A nanobody against a putative bacterial restriction endonuclease domain

The starting design is a nanobody that grips a bacterial putative restriction endonuclease domain-containing protein with CDR2, the adjoining framework and CDR3. The structures and binding effects described here all come from computation, with no experiment behind them. Residues are numbered sequentially along each chain, not by an antibody scheme.

Target: MILPGGFKLPNGAERSPDASWIHKDRWNSLTPAEKEKFAPLCPDFVAELMSPSDSLEKTRLKMQEYMENGARLGWLINRRQKQVEIYRPDQEVEILQNPQFLSGETILPDFTLDLTDIW

Starting nanobody: QVQLVESGGGLVQAGGSLRLSCAASGYSVLDRAMGWFRQAPGKEREGVAAMSGEKGLKLYADSVKGRFTISRDKGKNTVYLQMDSLKPEDTATYYCAADRFKGLLGNFDQWGQGTQVTVSS

Predicted complex (target, then binder):
């Protein structure tokens, strides 16, 4: 089931990432109605877990779009190749093969993603 | 009406285990980010574990990674926190939380009343 809501990015695209995080000040600036529909902002953090039907190329384009529209950390999780692509602003994409854990870095400080159940 | 009800807390010796349950009503636990938080007396509430909506991505505080496991049961509409290798520093009131609007990690706006976990040395 697709959850109601998502984000309307500055470029006008409407996206619903599999996980997202938004700094509290930005989230609290929205009305309740905006929070229940496509919120007019780009999250600070996004994650996309590829389904078997997803195109890697299209998902990579989506990740670049998030970064161009204000995201500060992005994870593209590819279960078939057991690979994670880490997106950061103004940096080349980092590719990790078969990682068991991912750090939230400064965006999700003191948190770790556990991938052991995903592979 | 949306409610979160925690259970499973108690007193346990260091090294022991407990399983916390959070029964949700009013929405599916697959439709929201669900999380566990804890607060010890005199300390700020801190996040322990979270699980994203349908795809179920799991995040853990570094202090509990490898010891605690978040999970859920769609049929019972319940989220669990399995706590193993408990330490006295895990003593706190544990709260279940949900993000009503987007399944956002870190933006939890619905809370249970809490369940006490006490770990004795």
């Amino acid at each position: 089931m697709i959850l109601p809501g998502g984000f309307k990015l500055p470029n006008g695209a409407e996206r619903s990432p599999d996980a997202s995080w938004i700094h509290k000040d930005r989230w609290n600036s929205l009305t309740p109605a905006e929070k229940e529909k496509f919120a007019p902002l780009c999250p600070d953090f996004v994650a996309e877990l590829m389904s078997p039907s997803d195109s890697l190329e299209k998902t990579r384009l989506k990740m670049q779009e998030y970064m161009e529209n204000g995201a500060r950390l992005g994870w593209l999780i590819n279960r078939r190749q057991k690979q994670v692509e880490i997106y950061r602003p103004d940096q080349e994409v980092e590719i990790l093969q078969n990682p068991q854990f991912l750090s939230g870095e400064t965006i999700l400080p003191d948190f770790t993603l556990d991938l052991t159940d995903i592979w | 009406q949306v409610q979160l009800v925690e259970s499973g807390g108690g007193l346990v010796q260091a090294g022991g285990s407990l399983r916390l349950s959070c029964a949700a009503s009013g929405y599916s636990v697959l439709d929201r980010a669900m999380g566990w938080f804890r607060q010890a007396p005199g300390k700020e509430r801190e996040g322990v574990a979270a699980m994203s909506g349908e795809k179920g991505l799991k995040l853990y505080a570094d202090s509990v990674k490898g010891r605690f496991t978040i999970s859920r049961d769609k049929g019972k509409n319940t989220v669990y926190l399995q706590m193993d290798s408990l330490k006295p520093e895990d003593t706190a009131t544990y709260y279940c939380a949900a993000d009503r609007f987007k399944g956002l990690l870190g933006n939890f706006d619905q809370w249970g009343q809490g369940t006490q976990v006490t770990v004795s040395s």

Binder residues 58 to 62 run along target residues 110 to 114, joined by backbone hydrogen bonds. Binder K55 and K58 form salt bridges with target D18 and D117. In CDR3, L105 hydrogen-bonds to the backbone of target S20, while F101, K102, L104 and N107 gather around target W27. Each mutant is compared with the working design, the best so far, and all mutations are in the binder.

V29I+K102R is predicted to boost binding and becomes the working design. Position 29 makes no lasting contact with either side chain. K102 lay against target G5, W27 and K35 and hydrogen-bonded to the backbone of G6 and K37, whereas arginine only grazes target P4 and G5. These thinner contacts do not explain the gain.

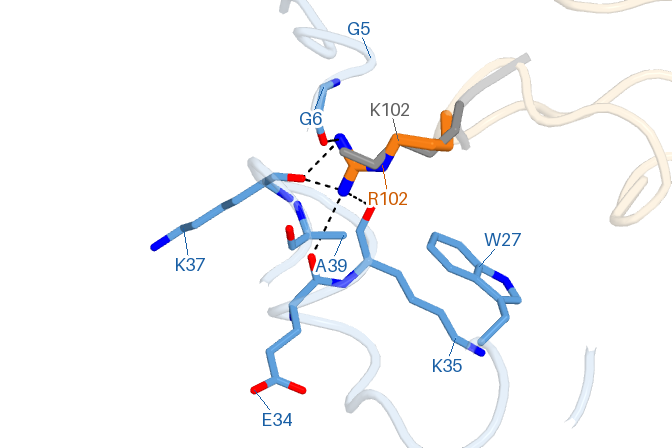
K102R near target G5, W27 and K35, with the old side chain gray, the new one orange and target residues blue. Each close-up shows one of several predicted models, with close polar atoms joined by dashes; the text follows the consensus of the predictions, so the two can differ.

L30D+G56K gives a large predicted loss. Neither position holds a steady contact with the target before or after, so the interface offers no explanation.

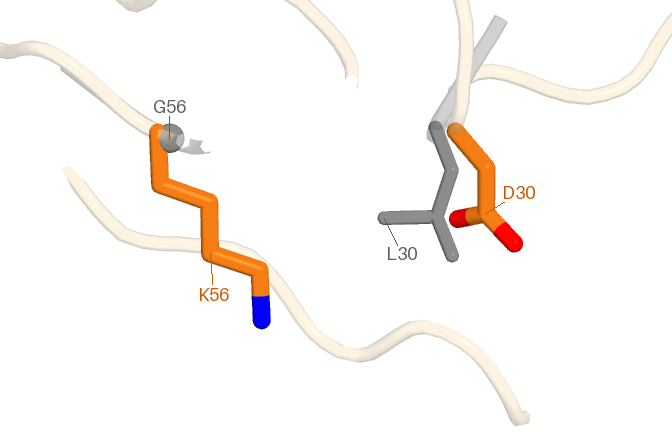
G56K and L30D, with no target residue near enough to draw.

With G56K+D99N, computed binding goes up, and both mutations are carried forward. The new lysine brushes target I118, and position 99 stays off the target. Binder F101 picks up target F7 and binder L105 picks up A19, while binder L57 leaves I77. The pair makes the nanobody more positive, which may suit the acidic surface facing CDR2, but neither mutation can be credited alone.

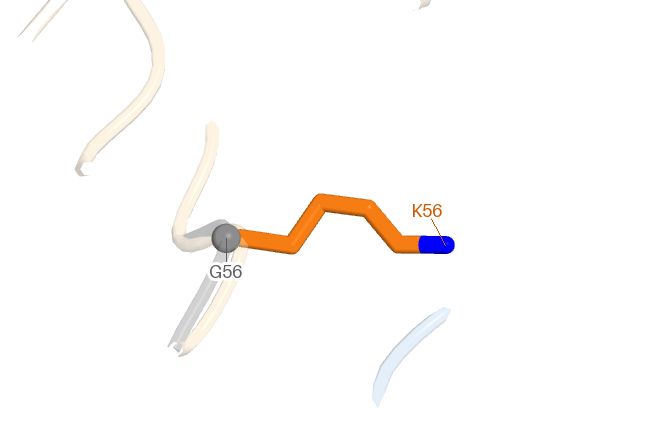
G56K, with no target residue close enough to show.

Predicted affinity is much lower for G106D+N107S, which has no reliable docked arrangement. G106 sat lightly against target S20 and W21, and N107 hydrogen-bonded to the backbone of target I22 while resting on W27. Serine may be too short for that job, and aspartate may be unwelcome beside a tryptophan ring.

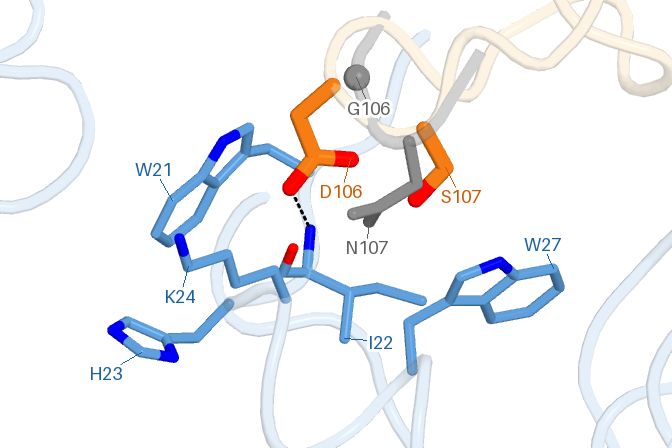
G106D and N107S beside target W21, I22 and W27.

K55N+F101S is predicted to diminish binding sharply. Asparagine still touches target L49 but gives up the hydrogen bond to its backbone and the salt bridge to D18. The binder's F101 ring was nestled among target G5, G6, F7, W27, K35 and A39; serine merely skims P4. The nanobody shifts, probably because a charge pair and a hydrophobic anchor go together.

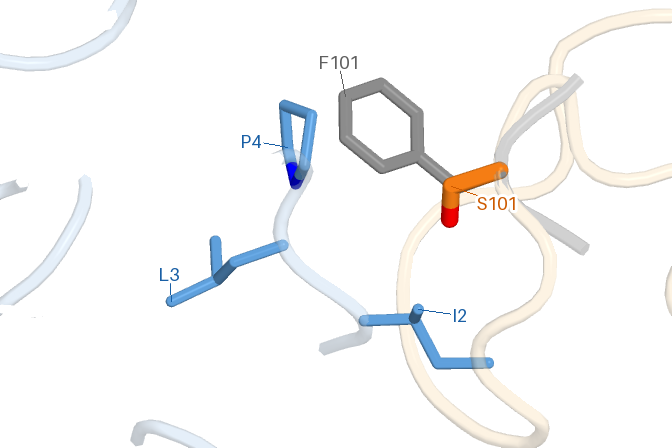
F101S near target I2, L3 and P4, with the old binder superposed on the new pose.

Computed binding falls steeply with S52R+K58M, and the model cannot place the binder with confidence. Methionine cannot replace the K58 salt bridge to target D117. Arginine is also a long, charged substitute for a serine that only just reached target D18, so either change could be responsible.

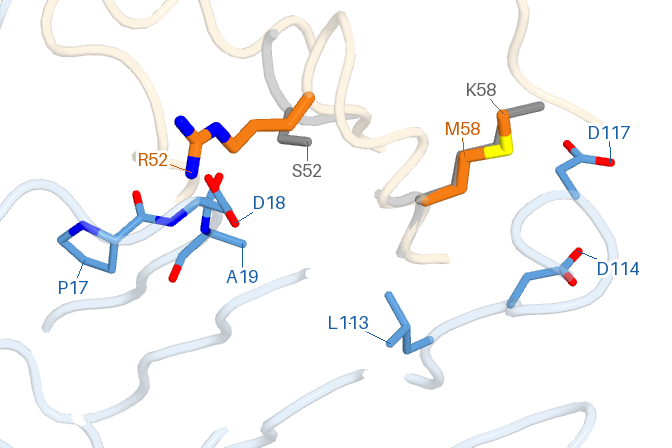
K58M and S52R, overlaid on the earlier pose, near target D18, A19 and D117.

G103Q+G106I brings a predicted loss. Isoleucine adds a backbone hydrogen bond to target S20 and packing against W21, F45 and L108. Glutamine leans on target D18 but loses the backbone bond that G103 made to S20. Binder F101 also leaves target F7, and binder A61 and D62 leave F111, so the new packing seems to come at the expense of the existing fit.

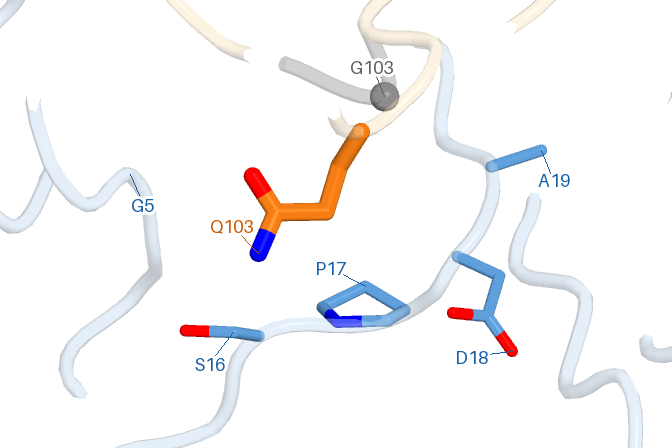
G103Q beside target S16, P17, D18 and A19.

For K58Y+R102M, predicted affinity is far lower, and no dependable complex emerges. R102 was hardly touching target L3, so the more evident cost is again the charge that K58 offered target D117.

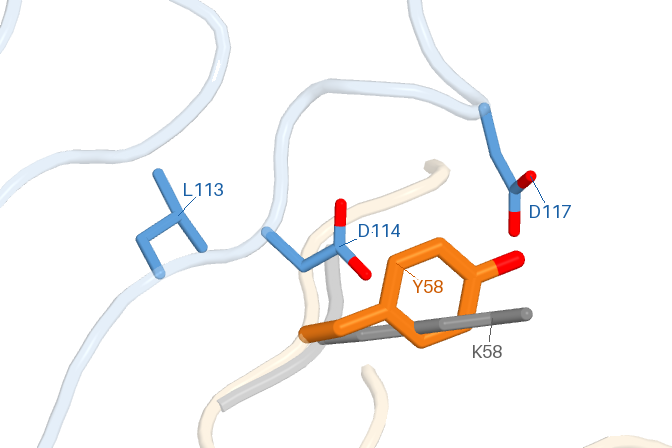
K58Y, placed on the earlier pose, near target L113, D114 and D117.

R100K+G103R is predicted to diminish binding. R100 hydrogen-bonded to the backbone of target K35 and lay against E36; the shorter lysine holds neither. R103 keeps the backbone bond to target S20 and adds contacts with S16 and D18, yet binder F101 slips off target G5 and F7. Both mutants with a side chain at 103 lose that F7 contact, hinting that glycine helps the loop seat itself.

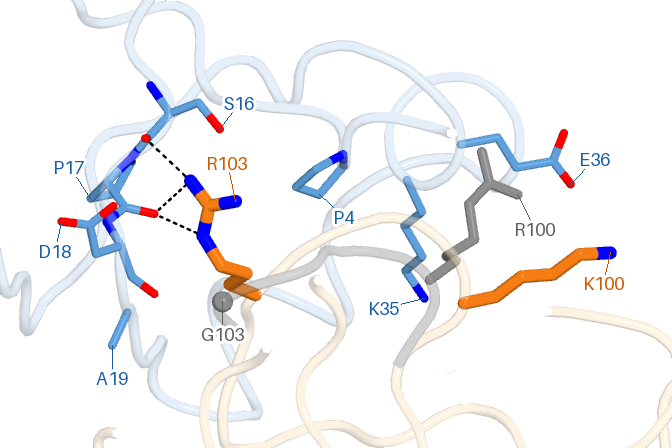
G103R and R100K with target S16, D18, K35 and E36.

Computed binding goes down with K55L+L104F. Leucine at 55 still rests on target D18 and L49 but can make neither the salt bridge nor the hydrogen bond. Phenylalanine at 104 keeps target W21, I22 and W27 and loses S20. Binder F101 comes away from target F7 and K35, perhaps displaced by the larger ring.

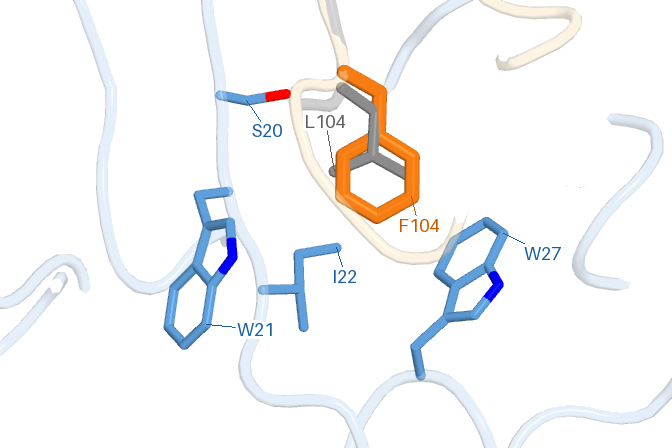
L104F among target S20, W21, I22 and W27.

L59Y+L105K produces a large predicted loss and leaves the binder's placement uncertain. L59 sat on target L113, and L105 covered target A19 while pairing with the S20 backbone. A bulky phenol and a charged amine plausibly fit these nonpolar spots poorly.

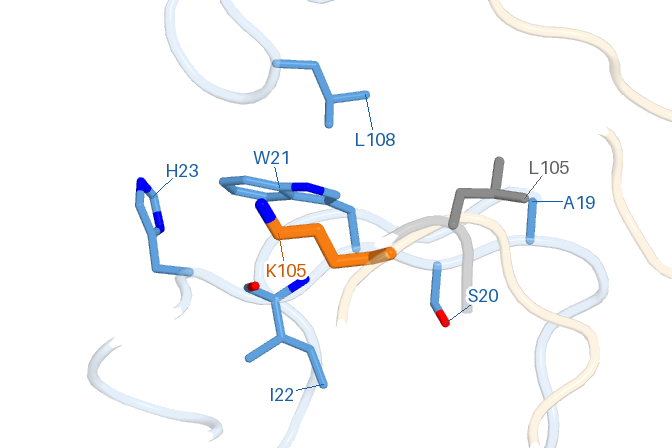
L105K, superposed on the earlier pose, near target A19, S20, W21 and L108.

Predicted affinity drops a long way for R100W+N107T, again without a trustworthy pose. Tryptophan replaces the arginine that reached target K35 and E36, and threonine replaces the amide that bonded to target I22. As with serine, a shorter side chain at 107 may not span that gap.

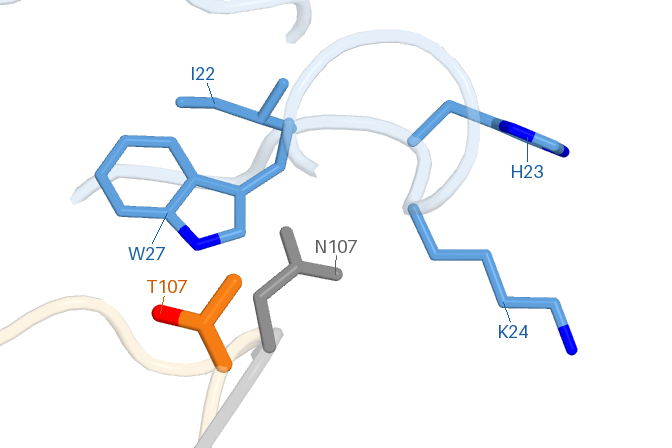
N107T beside target I22, H23, K24 and W27.

K58L+N107Y is predicted to diminish binding greatly. Tyrosine actually makes more contacts, hydrogen-bonding to the backbone of target I22, H23 and K24 and staying on W27. Leucine preserves the backbone bond to target D114 but forfeits the D117 salt bridge, and CDR3 loses packing on target F7 and S20. The missing charge is a likely cost, though tyrosine may also unsettle the loop.

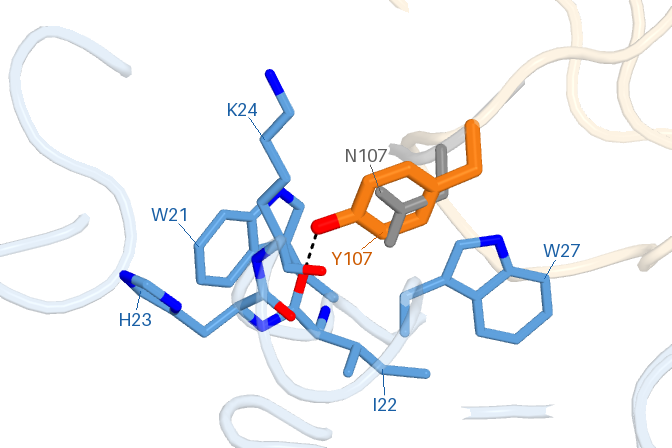
N107Y with target I22, H23, K24 and W27.

With K55R+L57Q, computed binding goes far down and the docking becomes unreliable. Arginine retains the charge that paired with target D18, though in a different shape. Glutamine puts a polar amide where L57 lay against target D18 and I118, which may weaken a hydrophobic contact.

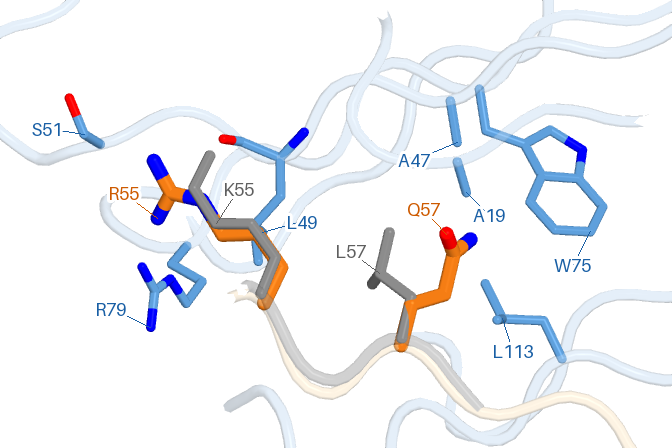
L57Q and K55R, laid over the earlier pose, near target A19, L49, W75 and L113.

L57I+K58H also gives a large predicted loss, with no settled binding mode. Isoleucine stays hydrophobic but branches closer to the backbone than the leucine that reached target I118. Histidine is short and mostly neutral, a poor partner for target D117. Every replacement of K58 has fared badly, although always alongside another mutation.

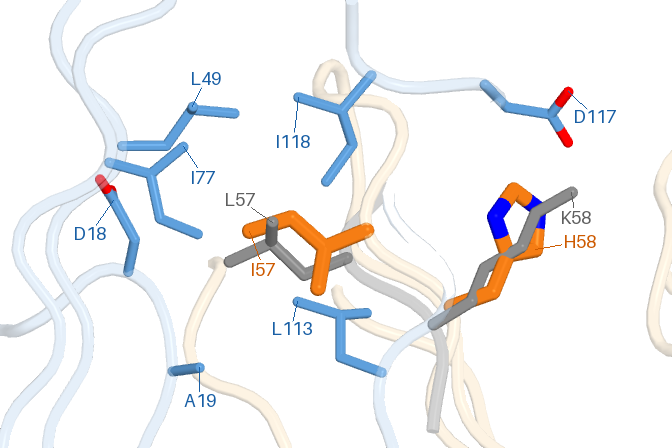
L57I and K58H among target D18, L49, D117 and I118.

Predicted affinity is higher for L30D+S52L, which becomes the working design. Where serine grazed target D18, leucine now sits on A19, a natural match of nonpolar groups. Binder K56 gains target D117 and binder L59 gains F111, while binder K55 lets go of L49 and binder L105 of A19. D30 makes no steady contact, so L52 is the more plausible contributor, though it is not tested alone. L30D and G56K, a poor pair earlier, now coexist, showing how much a mutation's effect can depend on its background.

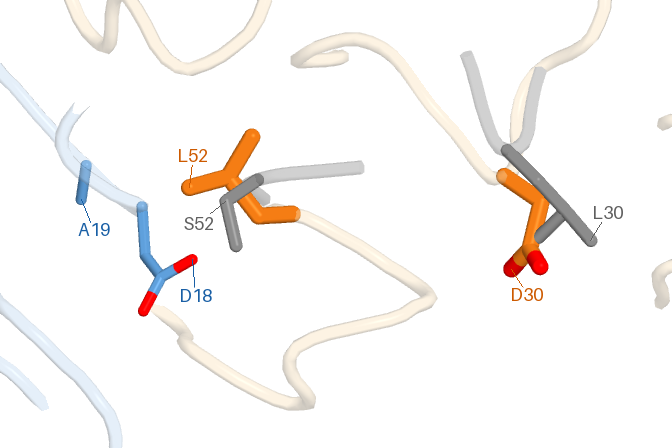
S52L and L30D, with target D18 and A19.

Y27H+L57D is predicted to cut binding heavily, and the model finds no convincing complex. Binder Y27 rested on target I2, and L57 on target L49 and I118. Aspartate brings a negative charge into that greasy patch, close to the target's own aspartates, which is probably costly.

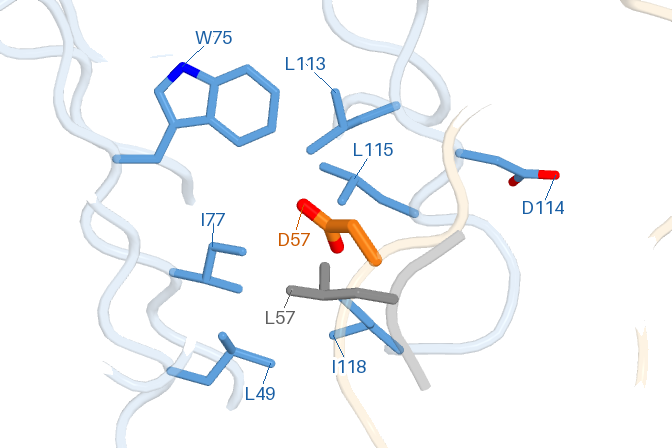
L57D, set on the earlier pose, near target L49, W75, I77 and I118.

Computed binding goes down markedly with L59M+G106K. Methionine adds target W75 and T112 to leucine's contacts with F111 and L113, and lysine lies along target W21, which glycine scarcely met. Binder K55 regains target L49, but binder K56 leaves D117, and binder A61 and D62 leave F111. These trades do not clearly account for so large a loss.

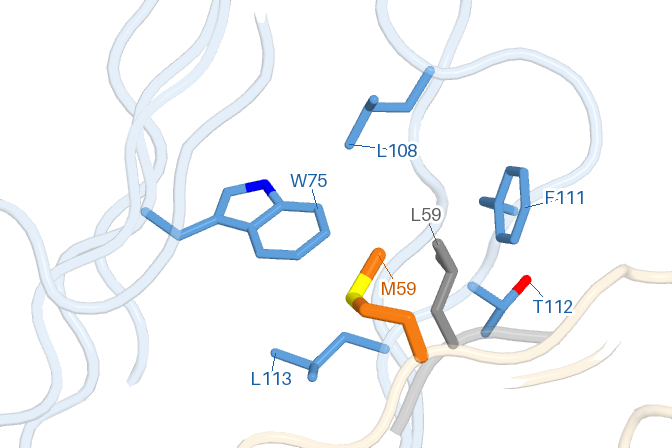
L59M with target W75, F111, T112 and L113.

The best design overall carries V29I+L30D+S52L+G56K+D99N+K102R. Its predicted affinity is much higher than that of the start, and its interface is modelled with confidence.

Final nanobody: QVQLVESGGGLVQAGGSLRLSCAASGYSIDDRAMGWFRQAPGKEREGVAAMLGEKKLKLYADSVKGRFTISRDKGKNTVYLQMDSLKPEDTATYYCAANRFRGLLGNFDQWGQGTQVTVSS

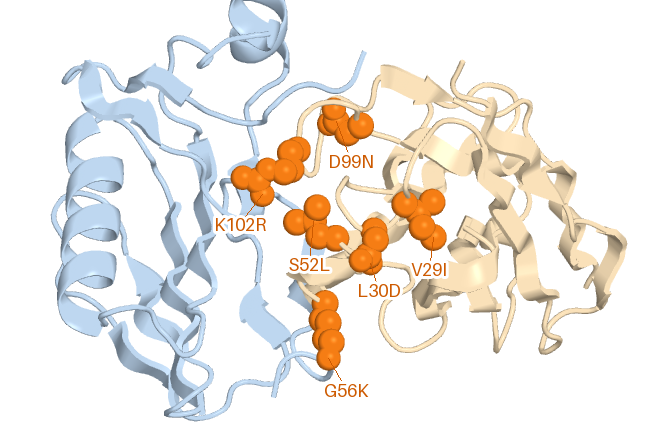
The whole final complex, with the target pale blue, the binder pale orange and side chains that differ from the start as orange spheres.

The predictions favor a binder that pairs its backbone with two stretches of this target: positions 58 to 62 with target D110, T112 and D114, and positions 103 and 105 with target S20. On the CDR2 side, they favor lysines at 55 and 58 for target D18 and D117, with leucines at 52, 57 and 59 covering target A19, L49, I118, F111 and L113. In CDR3, they favor an aromatic ring at 101 against target F7 and W27, leucines at 104 and 105, and an asparagine at 107 that reaches the target I22 backbone.

The changes to avoid appear to be removing those lysine charges, making the leucine positions polar, and adding side chains to the glycines at 103 and 106. Since the mutations came in pairs, each of these preferences is an inference. Extra contacts alone are a poor guide, as several mutants gain them locally, loosen the fit elsewhere and end with lower predicted affinity.